The starting design is an antibody Fv directed at ABC-three component system middle component 6, from Micrococcales.

Target: MTIGSEILEELREPTSVSALWERYNARQRSAAKSRRITFDWFSLALAALYAMRLVDTSDSGYIRRAHVS

Starting design: VH: EVQLQQSGAELVRPGASVKLSCTASGFTFTDYLIHWVKQRPEQGLEWIGRIFTEDDSTRYAPKFQDKATITADTSSNTAYLQLSSLTSEDTAVYYCTRNIPPGGRALAYWGQGTTLTVSS VL: DIQMTQTTSSLSASLGDRVTISCRASQDIRGDLNWYQQKPDGTVKLLIYYTSRLQSGVPSRFSGSGSGTDYSLTISNLEQEDIATYFCQQGRNRAYTFGGGTKLEIK

This is the structural model for those sequences.
Amino acid sequence: MTIGSEILEELREPTSVSALWERYNARQRSAAKSRRITFDWFSLALAALYAMRLVDTSDSGYIRRAHVS
Amino acid sequence: EVQLQQSGAELVRPGASVKLSCTASGFTFTDYLIHWVKQRPEQGLEWIGRIFTEDDSTRYAPKFQDKATITADTSSNTAYLQLSSLTSEDTAVYYCTRNIPPGGRALAYWGQGTTLTVSS
Amino acid sequence: DIQMTQTTSSLSASLGDRVTISCRASQDIRGDLNWYQQKPDGTVKLLIYYTSRLQSGVPSRFSGSGSGTDYSLTISNLEQEDIATYFCQQGRNRAYTFGGGTKLEIK
Repeated sequence: MTIGSEILEELREPTSVSALWERYNARQRSAAKSRRITFDWFSLALAALYAMRLVDTSDSGYIRRAHVS
Repeated sequence: EVQLQQSGAELVRPGASVKLSCTASGFTFTDYLIHWVKQRPEQGLEWIGRIFTEDDSTRYAPKFQDKATITADTSSNTAYLQLSSLTSEDTAVYYCTRNIPPGGRALAYWGQGTTLTVSS
Repeated sequence: DIQMTQTTSSLSASLGDRVTISCRASQDIRGDLNWYQQKPDGTVKLLIYYTSRLQSGVPSRFSGSGSGTDYSLTISNLEQEDIATYFCQQGRNRAYTFGGGTKLEIK
């Protein structure tokens, strides 16, 4: 499962960047991985999702899944 | 400073509808999600659903999708819970709550509750 | 949906005691577990969010722990004001669910 798809699974509710990162980290801890994705890689994946129109931001600054247009 | 002031107790007949209100102060209303929670003594707490006040998007627990309608009016900083086709099972205390920043799933601030009694 | 179980429905303890309230989820909730206190007058307060994070204004004698499906709330040095019912809640899935509550009484 890609970093991007894992981020989307955590976006069932509008979520700030910091809270989304916290939830992504909880996911990594549950998987007991020996190598963990850093915030830099998480941020790049999130930016890619934005560029692909899979996420957007609310005026209040939450990240959310993009609406089908 | 954050306050959620709920409307007063309601006594209604089975089959009717009711609309409960929750007026917010002390925070920017459109920055948060407003949730509704039902409490019956023997059933504990049940999450009904929530509205994101910026875009009016809603989500409901499956049990409440055909029972409850959540709306908001940003001009009055007020969220509403409408319950339809009332039965004795709807007799409960209803709370409105606001999420904790930053976009968390915890319910940080709670209204005082509104008692709804459905009786013939 | 995810079922939340608090097997202890009521608990008696003495002032100054250390008490632990347990909460179990029907599936892994990845630490997305919150604790609430409801006073006898109906007032509800958030105590702990994300398993172990203390909400602002909550005394440090409250703490949370757990992972996976098993979580607990600990109250050290029990005080009279701690008479309340304590609920856990998961925020993992689309429909949030609460445990049945644990009523705490002081002997």

Residues are numbered sequentially along each chain, and those without a VH or VL label are the target's. VH lies against the target's loops and strands around Glu13, Pro14 and Ser58 to Arg64, while VL forms salt bridges with the helical residues Glu10, Glu22 and Arg23. All structures and outcomes here are model predictions, plausible but untested by experiment. Each trial is compared with the best design so far, and its changes are kept only if it ranks higher.

What follows from changing VH tyrosine 32 to phenylalanine and VH arginine 105 to tyrosine? The first grazes Tyr62; the second hydrogen-bonds to the Glu10 backbone and packs on Glu13 and the like-charged Arg23. The ranking holds level. VH Phe32 makes no steady contact, and VH Tyr105 packs on Arg12, Glu13 and Arg23, perhaps trading a hydrogen bond for less repulsion.

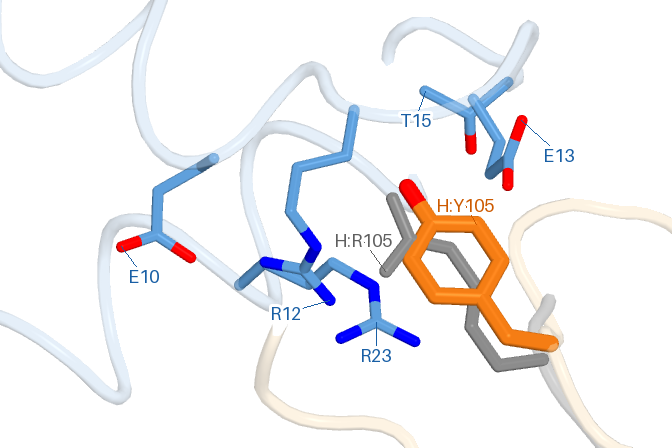
VH arginine 105 to tyrosine near Glu10, Glu13 and Arg23, with the old side chain gray, the new one orange and target residues blue. Dashes in these pictures mark polar contacts in a single prediction; the description keeps to bonds found in a majority of the models.

How does the design fare with VH aspartate 31 to glycine, VH aspartate 55 to tyrosine and VL arginine 53 to methionine? These touch Ser60 and Tyr62, Arg64, and Glu22, respectively. It ranks lower. Packing on Arg64 and a glancing touch on Glu22 replace salt bridges, probably a poor exchange, and glycine loses the Ser60 contact.

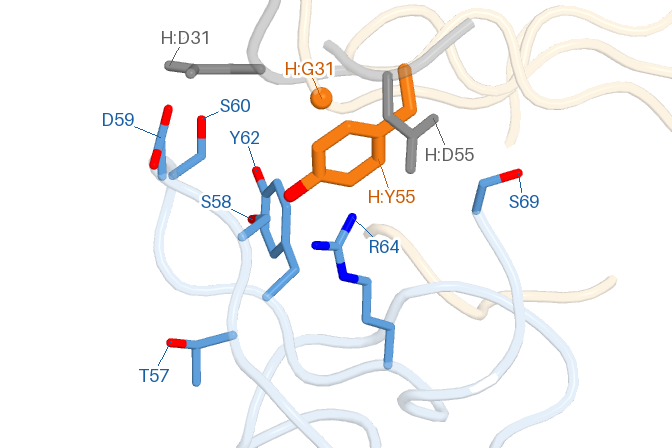
VH aspartate 55 to tyrosine and aspartate 31 to glycine, with Ser60, Tyr62 and Arg64.

What about VH aspartate 31 to glutamate, leucine 33 to isoleucine and arginine 105 to asparagine? Position 31 meets Ser60 and Tyr62, 33 brushes Glu13, Pro14 and Tyr62, and 105 crowds Arg23. The trio is predicted to improve binding and is kept. VH Glu31 preserves its predecessor's contacts, while the other two touch lightly. Relieved repulsion may contribute, though neutral tyrosine at 105 brought no gain in its trial.

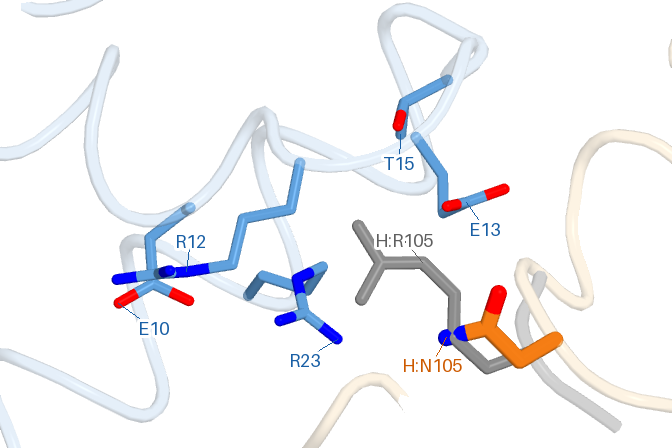
VH arginine 105 to asparagine, with Glu10, Glu13 and Arg23.

Can VH take arginine 50 to alanine and proline 101 to serine? The arginine pairs with Glu13, and the proline's backbone bonds to Ser16. This trial ranks far lower, with no reliable pose. Losing the salt bridge or the proline's rigidity could be responsible.

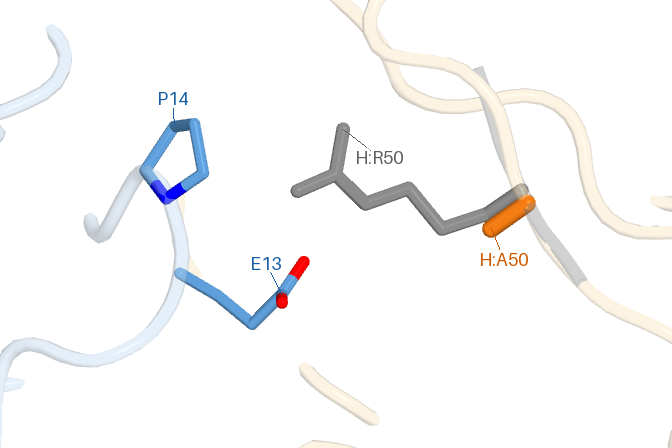
VH arginine 50 to alanine, overlaid on the earlier pose beside Glu13 and Pro14.

What comes of VH asparagine 99 to aspartate, isoleucine 100 to serine and proline 102 to serine? In this third loop, 99 hydrogen-bonds to Tyr62, 100 has no steady partner, and 102 skims Ser16, Ser18 and Ala19. The rank barely moves. VH Asp99 keeps the bond and adds packing, possibly offset by contacts VH Glu54 loses.

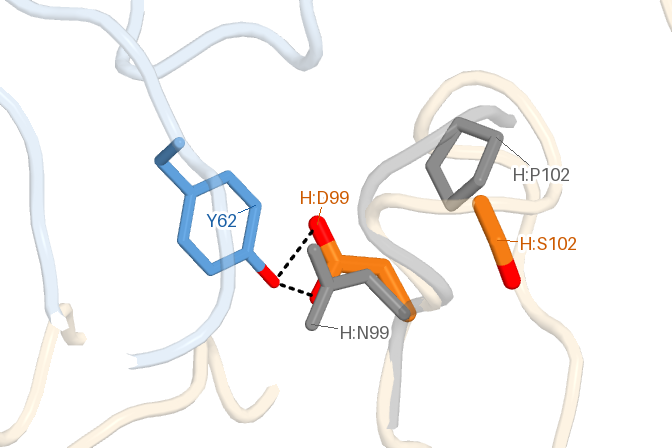
VH proline 102 to serine and asparagine 99 to aspartate near Tyr62, with the old binder overlaid on the new pose.

Suppose VH glutamate 31 to aspartate and isoleucine 33 to leucine, both near Tyr62, join VL arginine 92 to tyrosine, where the arginine pairs with Glu10? Predicted binding is impaired. VL Tyr92 packs on Arg12 but gives up the salt bridge, a plausible cost, although the VH reversions may share the blame.

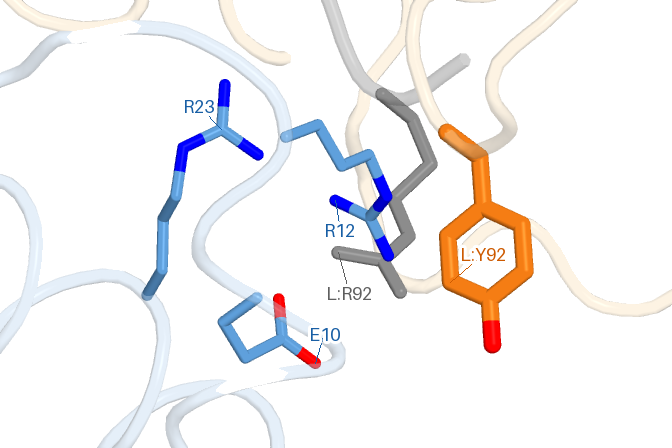
VL arginine 92 to tyrosine, with Glu10, Arg12 and Arg23.

How do VH glutamate 31 to aspartate, isoleucine 100 to asparagine and proline 102 to phenylalanine compare? Only the first is firmly engaged, at Ser60 and Tyr62. The design ranks about the same. Aspartate makes the same contacts and the other two remain peripheral, suggesting tolerant positions.

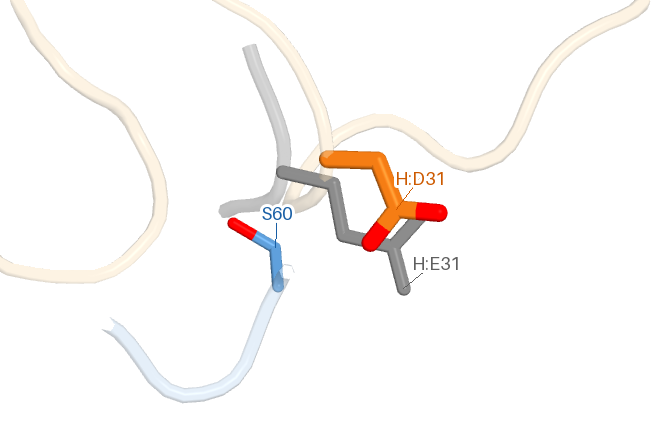
VH glutamate 31 to aspartate beside Ser60.

What is the effect of VH tyrosine 32 to asparagine, VH glutamate 54 to tyrosine and VL arginine 30 to lysine? The first grazes Tyr62, the second hydrogen-bonds to Asp59 and Ser60, and the third pairs with Glu10. The trial ranks lower. VH Tyr54 loses those hydrogen bonds, and VL Lys30 lies against Arg27 without pairing with Glu10, so keeping the charge seems insufficient.

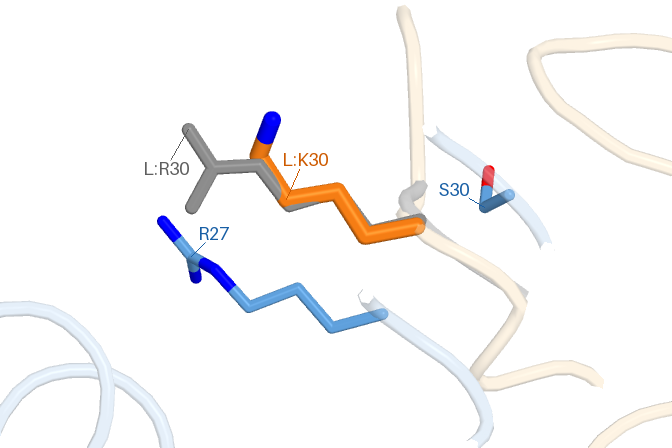
VL arginine 30 to lysine near Arg27 and Ser30, with the old binder overlaid on the new pose.

And VH tyrosine 32 to arginine, VH glutamate 54 to isoleucine and VL aspartate 32 to histidine? The VH pair meets Tyr62 and Ser58 to Ser60, while the aspartate bridges to Arg23. The rank falls steeply, and the pose becomes uncertain. Isoleucine's side chain cannot hydrogen-bond and histidine has no negative charge for Arg23, so either may matter.

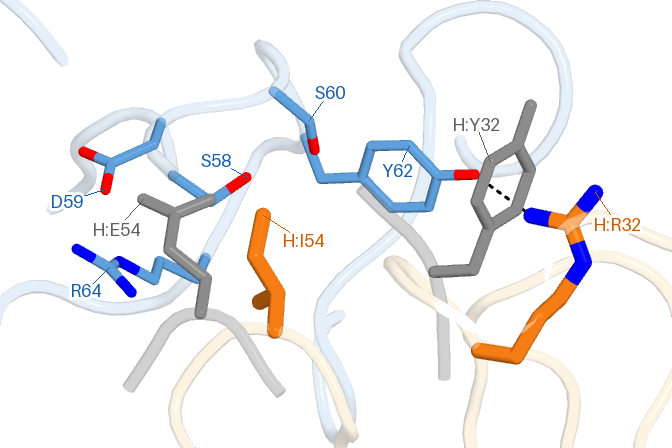
VH glutamate 54 to isoleucine and tyrosine 32 to arginine, with Asp59, Ser60 and Tyr62.

What happens with VH proline 102 to serine and glycine 103 to isoleucine? The proline skims Ser16, Ser18 and Ala19; the glycine has no steady contact. The pair ranks higher and is carried forward. VH Ser102 gains a backbone hydrogen bond to Ser18, and VH Ile103 brushes Ala19. Serine made no such bond when tried earlier, so isoleucine may help position the loop.

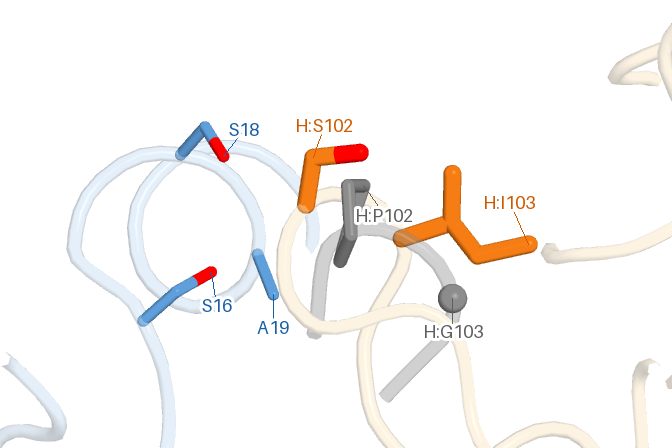
VH proline 102 to serine and glycine 103 to isoleucine, with Ser16, Ser18 and Ala19.

Where do VH isoleucine 100 to serine and VL arginine 92 to glutamate lead? The isoleucine has no steady partner, and the arginine pairs with Glu10 amid several target arginines. They are predicted to impair binding. VL Glu92 makes no lasting contact, and the bond to Ser18 disappears. Pairing with Glu10 apparently outweighs the nearby positive charges.

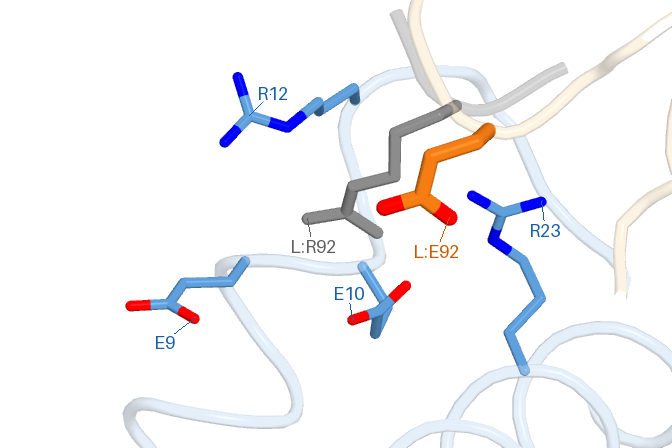
VL arginine 92 to glutamate, with Glu10, Arg12 and Arg23.

What if VH asparagine 99 to aspartate accompanies VL arginine 30 to lysine and VL arginine 92 to glutamine? The asparagine bonds to Tyr62, both arginines pair with Glu10, and VL Arg30 also reaches Glu9. The result ranks much lower and cannot be placed with confidence. Since VH Asp99 was tolerated before, suspicion falls on replacing the arginines.

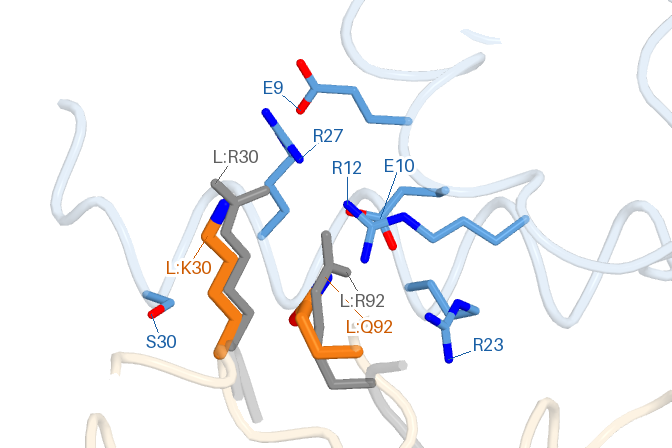
VL arginine 92 to glutamine and arginine 30 to lysine, with Glu9, Glu10 and Arg27.

How does the interface respond to VH phenylalanine 52 to tyrosine, VH aspartate 55 to glycine and VL aspartate 32 to valine? The ring packs on Pro14, Ser58 and Tyr62, and the aspartates pair with Arg64 and Arg23. Predicted binding is badly impaired, with no dependable pose. Removing the acids is a likely cause, though the added hydroxyl might also crowd the site.

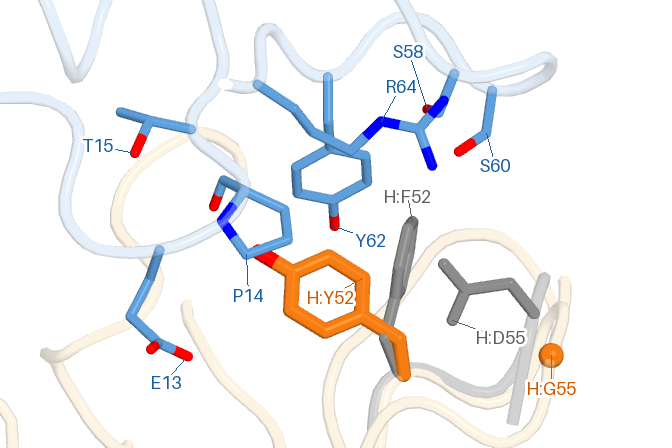
VH phenylalanine 52 to tyrosine and aspartate 55 to glycine, overlaid on the earlier pose near Pro14, Tyr62 and Arg64.

What do VH isoleucine 33 to alanine, VL tyrosine 50 to glutamate and VL arginine 92 to lysine do? These respectively graze Pro14 and Tyr62, pack on Glu22 and Arg23, and pair with Glu10. The design ranks far lower. VL Glu50 forms salt bridges with Arg23 and Arg27, but the pose shifts, VL Lys92 misses Glu10 and VH Ala33 loses contact. The new pairs apparently cannot compensate.

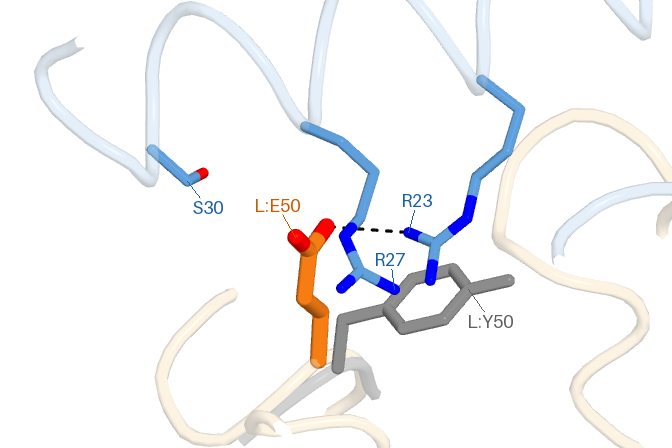
VL tyrosine 50 to glutamate near Arg23 and Arg27, with the old binder overlaid on the new pose.

What results from VH phenylalanine 29 to leucine, asparagine 99 to aspartate and isoleucine 100 to serine? Only the asparagine has a steady partner, Tyr62. This trial ranks higher, and all three changes stay. VH Asp99 adds packing to its hydrogen bond, and VH Ser100 grazes Tyr62. These two brought no gain earlier, so VH Leu29, which makes no steady contact, or the presence of VH Ile103 may matter indirectly.

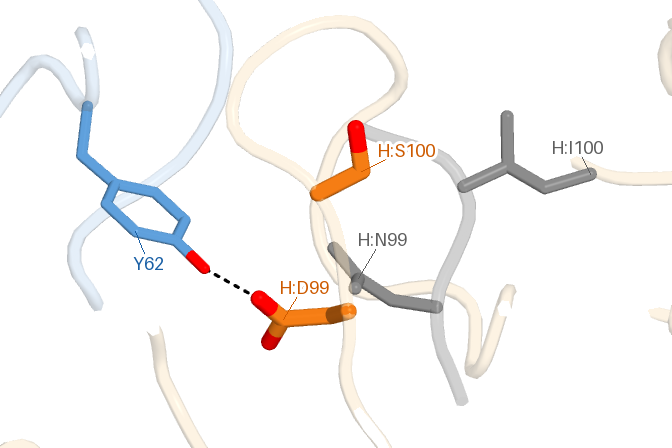
VH asparagine 99 to aspartate and isoleucine 100 to serine beside Tyr62.

How about VH tyrosine 32 to glutamate, aspartate 55 to leucine and glycine 104 to isoleucine? The tyrosine now packs on Ser60 and Tyr62, the aspartate pairs with Arg64, and the glycine's backbone bonds to Ser16. The ranking drops sharply, leaving no trustworthy pose. Lost packing, a lost salt bridge or a strained loop could each explain it.

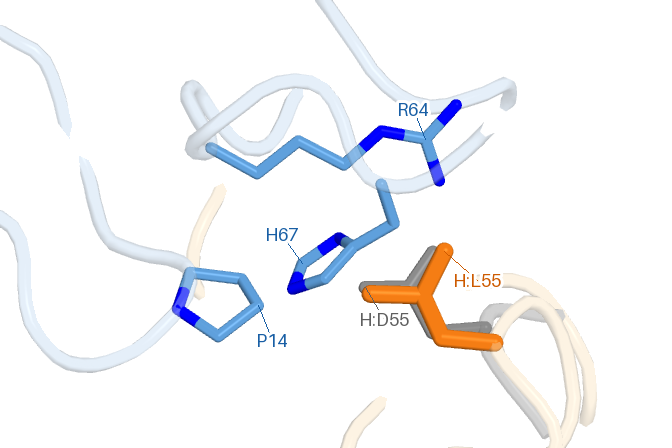
VH aspartate 55 to leucine, overlaid on the earlier pose near Arg64 and His67.

The best design overall has a confidently modelled interface and ranks far higher than the start. It carries VH Leu29, Glu31, Ile33, Asp99, Ser100, Ser102, Ile103 and Asn105, with VL unchanged.

Final design: VH: EVQLQQSGAELVRPGASVKLSCTASGFTLTEYIIHWVKQRPEQGLEWIGRIFTEDDSTRYAPKFQDKATITADTSSNTAYLQLSSLTSEDTAVYYCTRDSPSIGNALAYWGQGTTLTVSS VL: DIQMTQTTSSLSASLGDRVTISCRASQDIRGDLNWYQQKPDGTVKLLIYYTSRLQSGVPSRFSGSGSGTDYSLTISNLEQEDIATYFCQQGRNRAYTFGGGTKLEIK

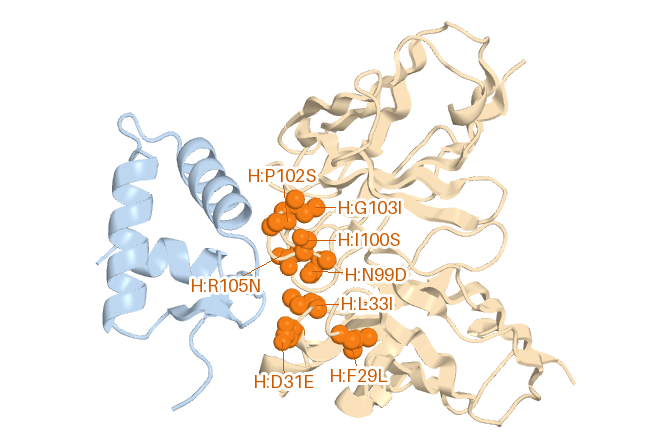
The final complex, with the target pale blue, the binder pale orange and side chains that differ from the start as orange spheres.

The predictions favor preserving the charge pairs: VL Arg30 and Arg92 for Glu10, VH Arg50 and Arg59 for Glu13, VL Arg53 for Glu22, VL Asp32 for Arg23, and acids at VH 54 and 55 for Arg64. Around Pro14 and Tyr62, they favor aromatic VH Tyr32 and Phe52, aliphatic VH Ile33 and hydrogen-bonding VH Asp99. Small, neutral VH Asn105 suits Thr15 and Arg23, and VH 100 to 103 offers room for variation if Pro101 stays. Because changes came in groups, individual credit is uncertain, but the predictions argue against neutralizing or reversing the paired charges, or substituting lysine for the arginines facing Glu10.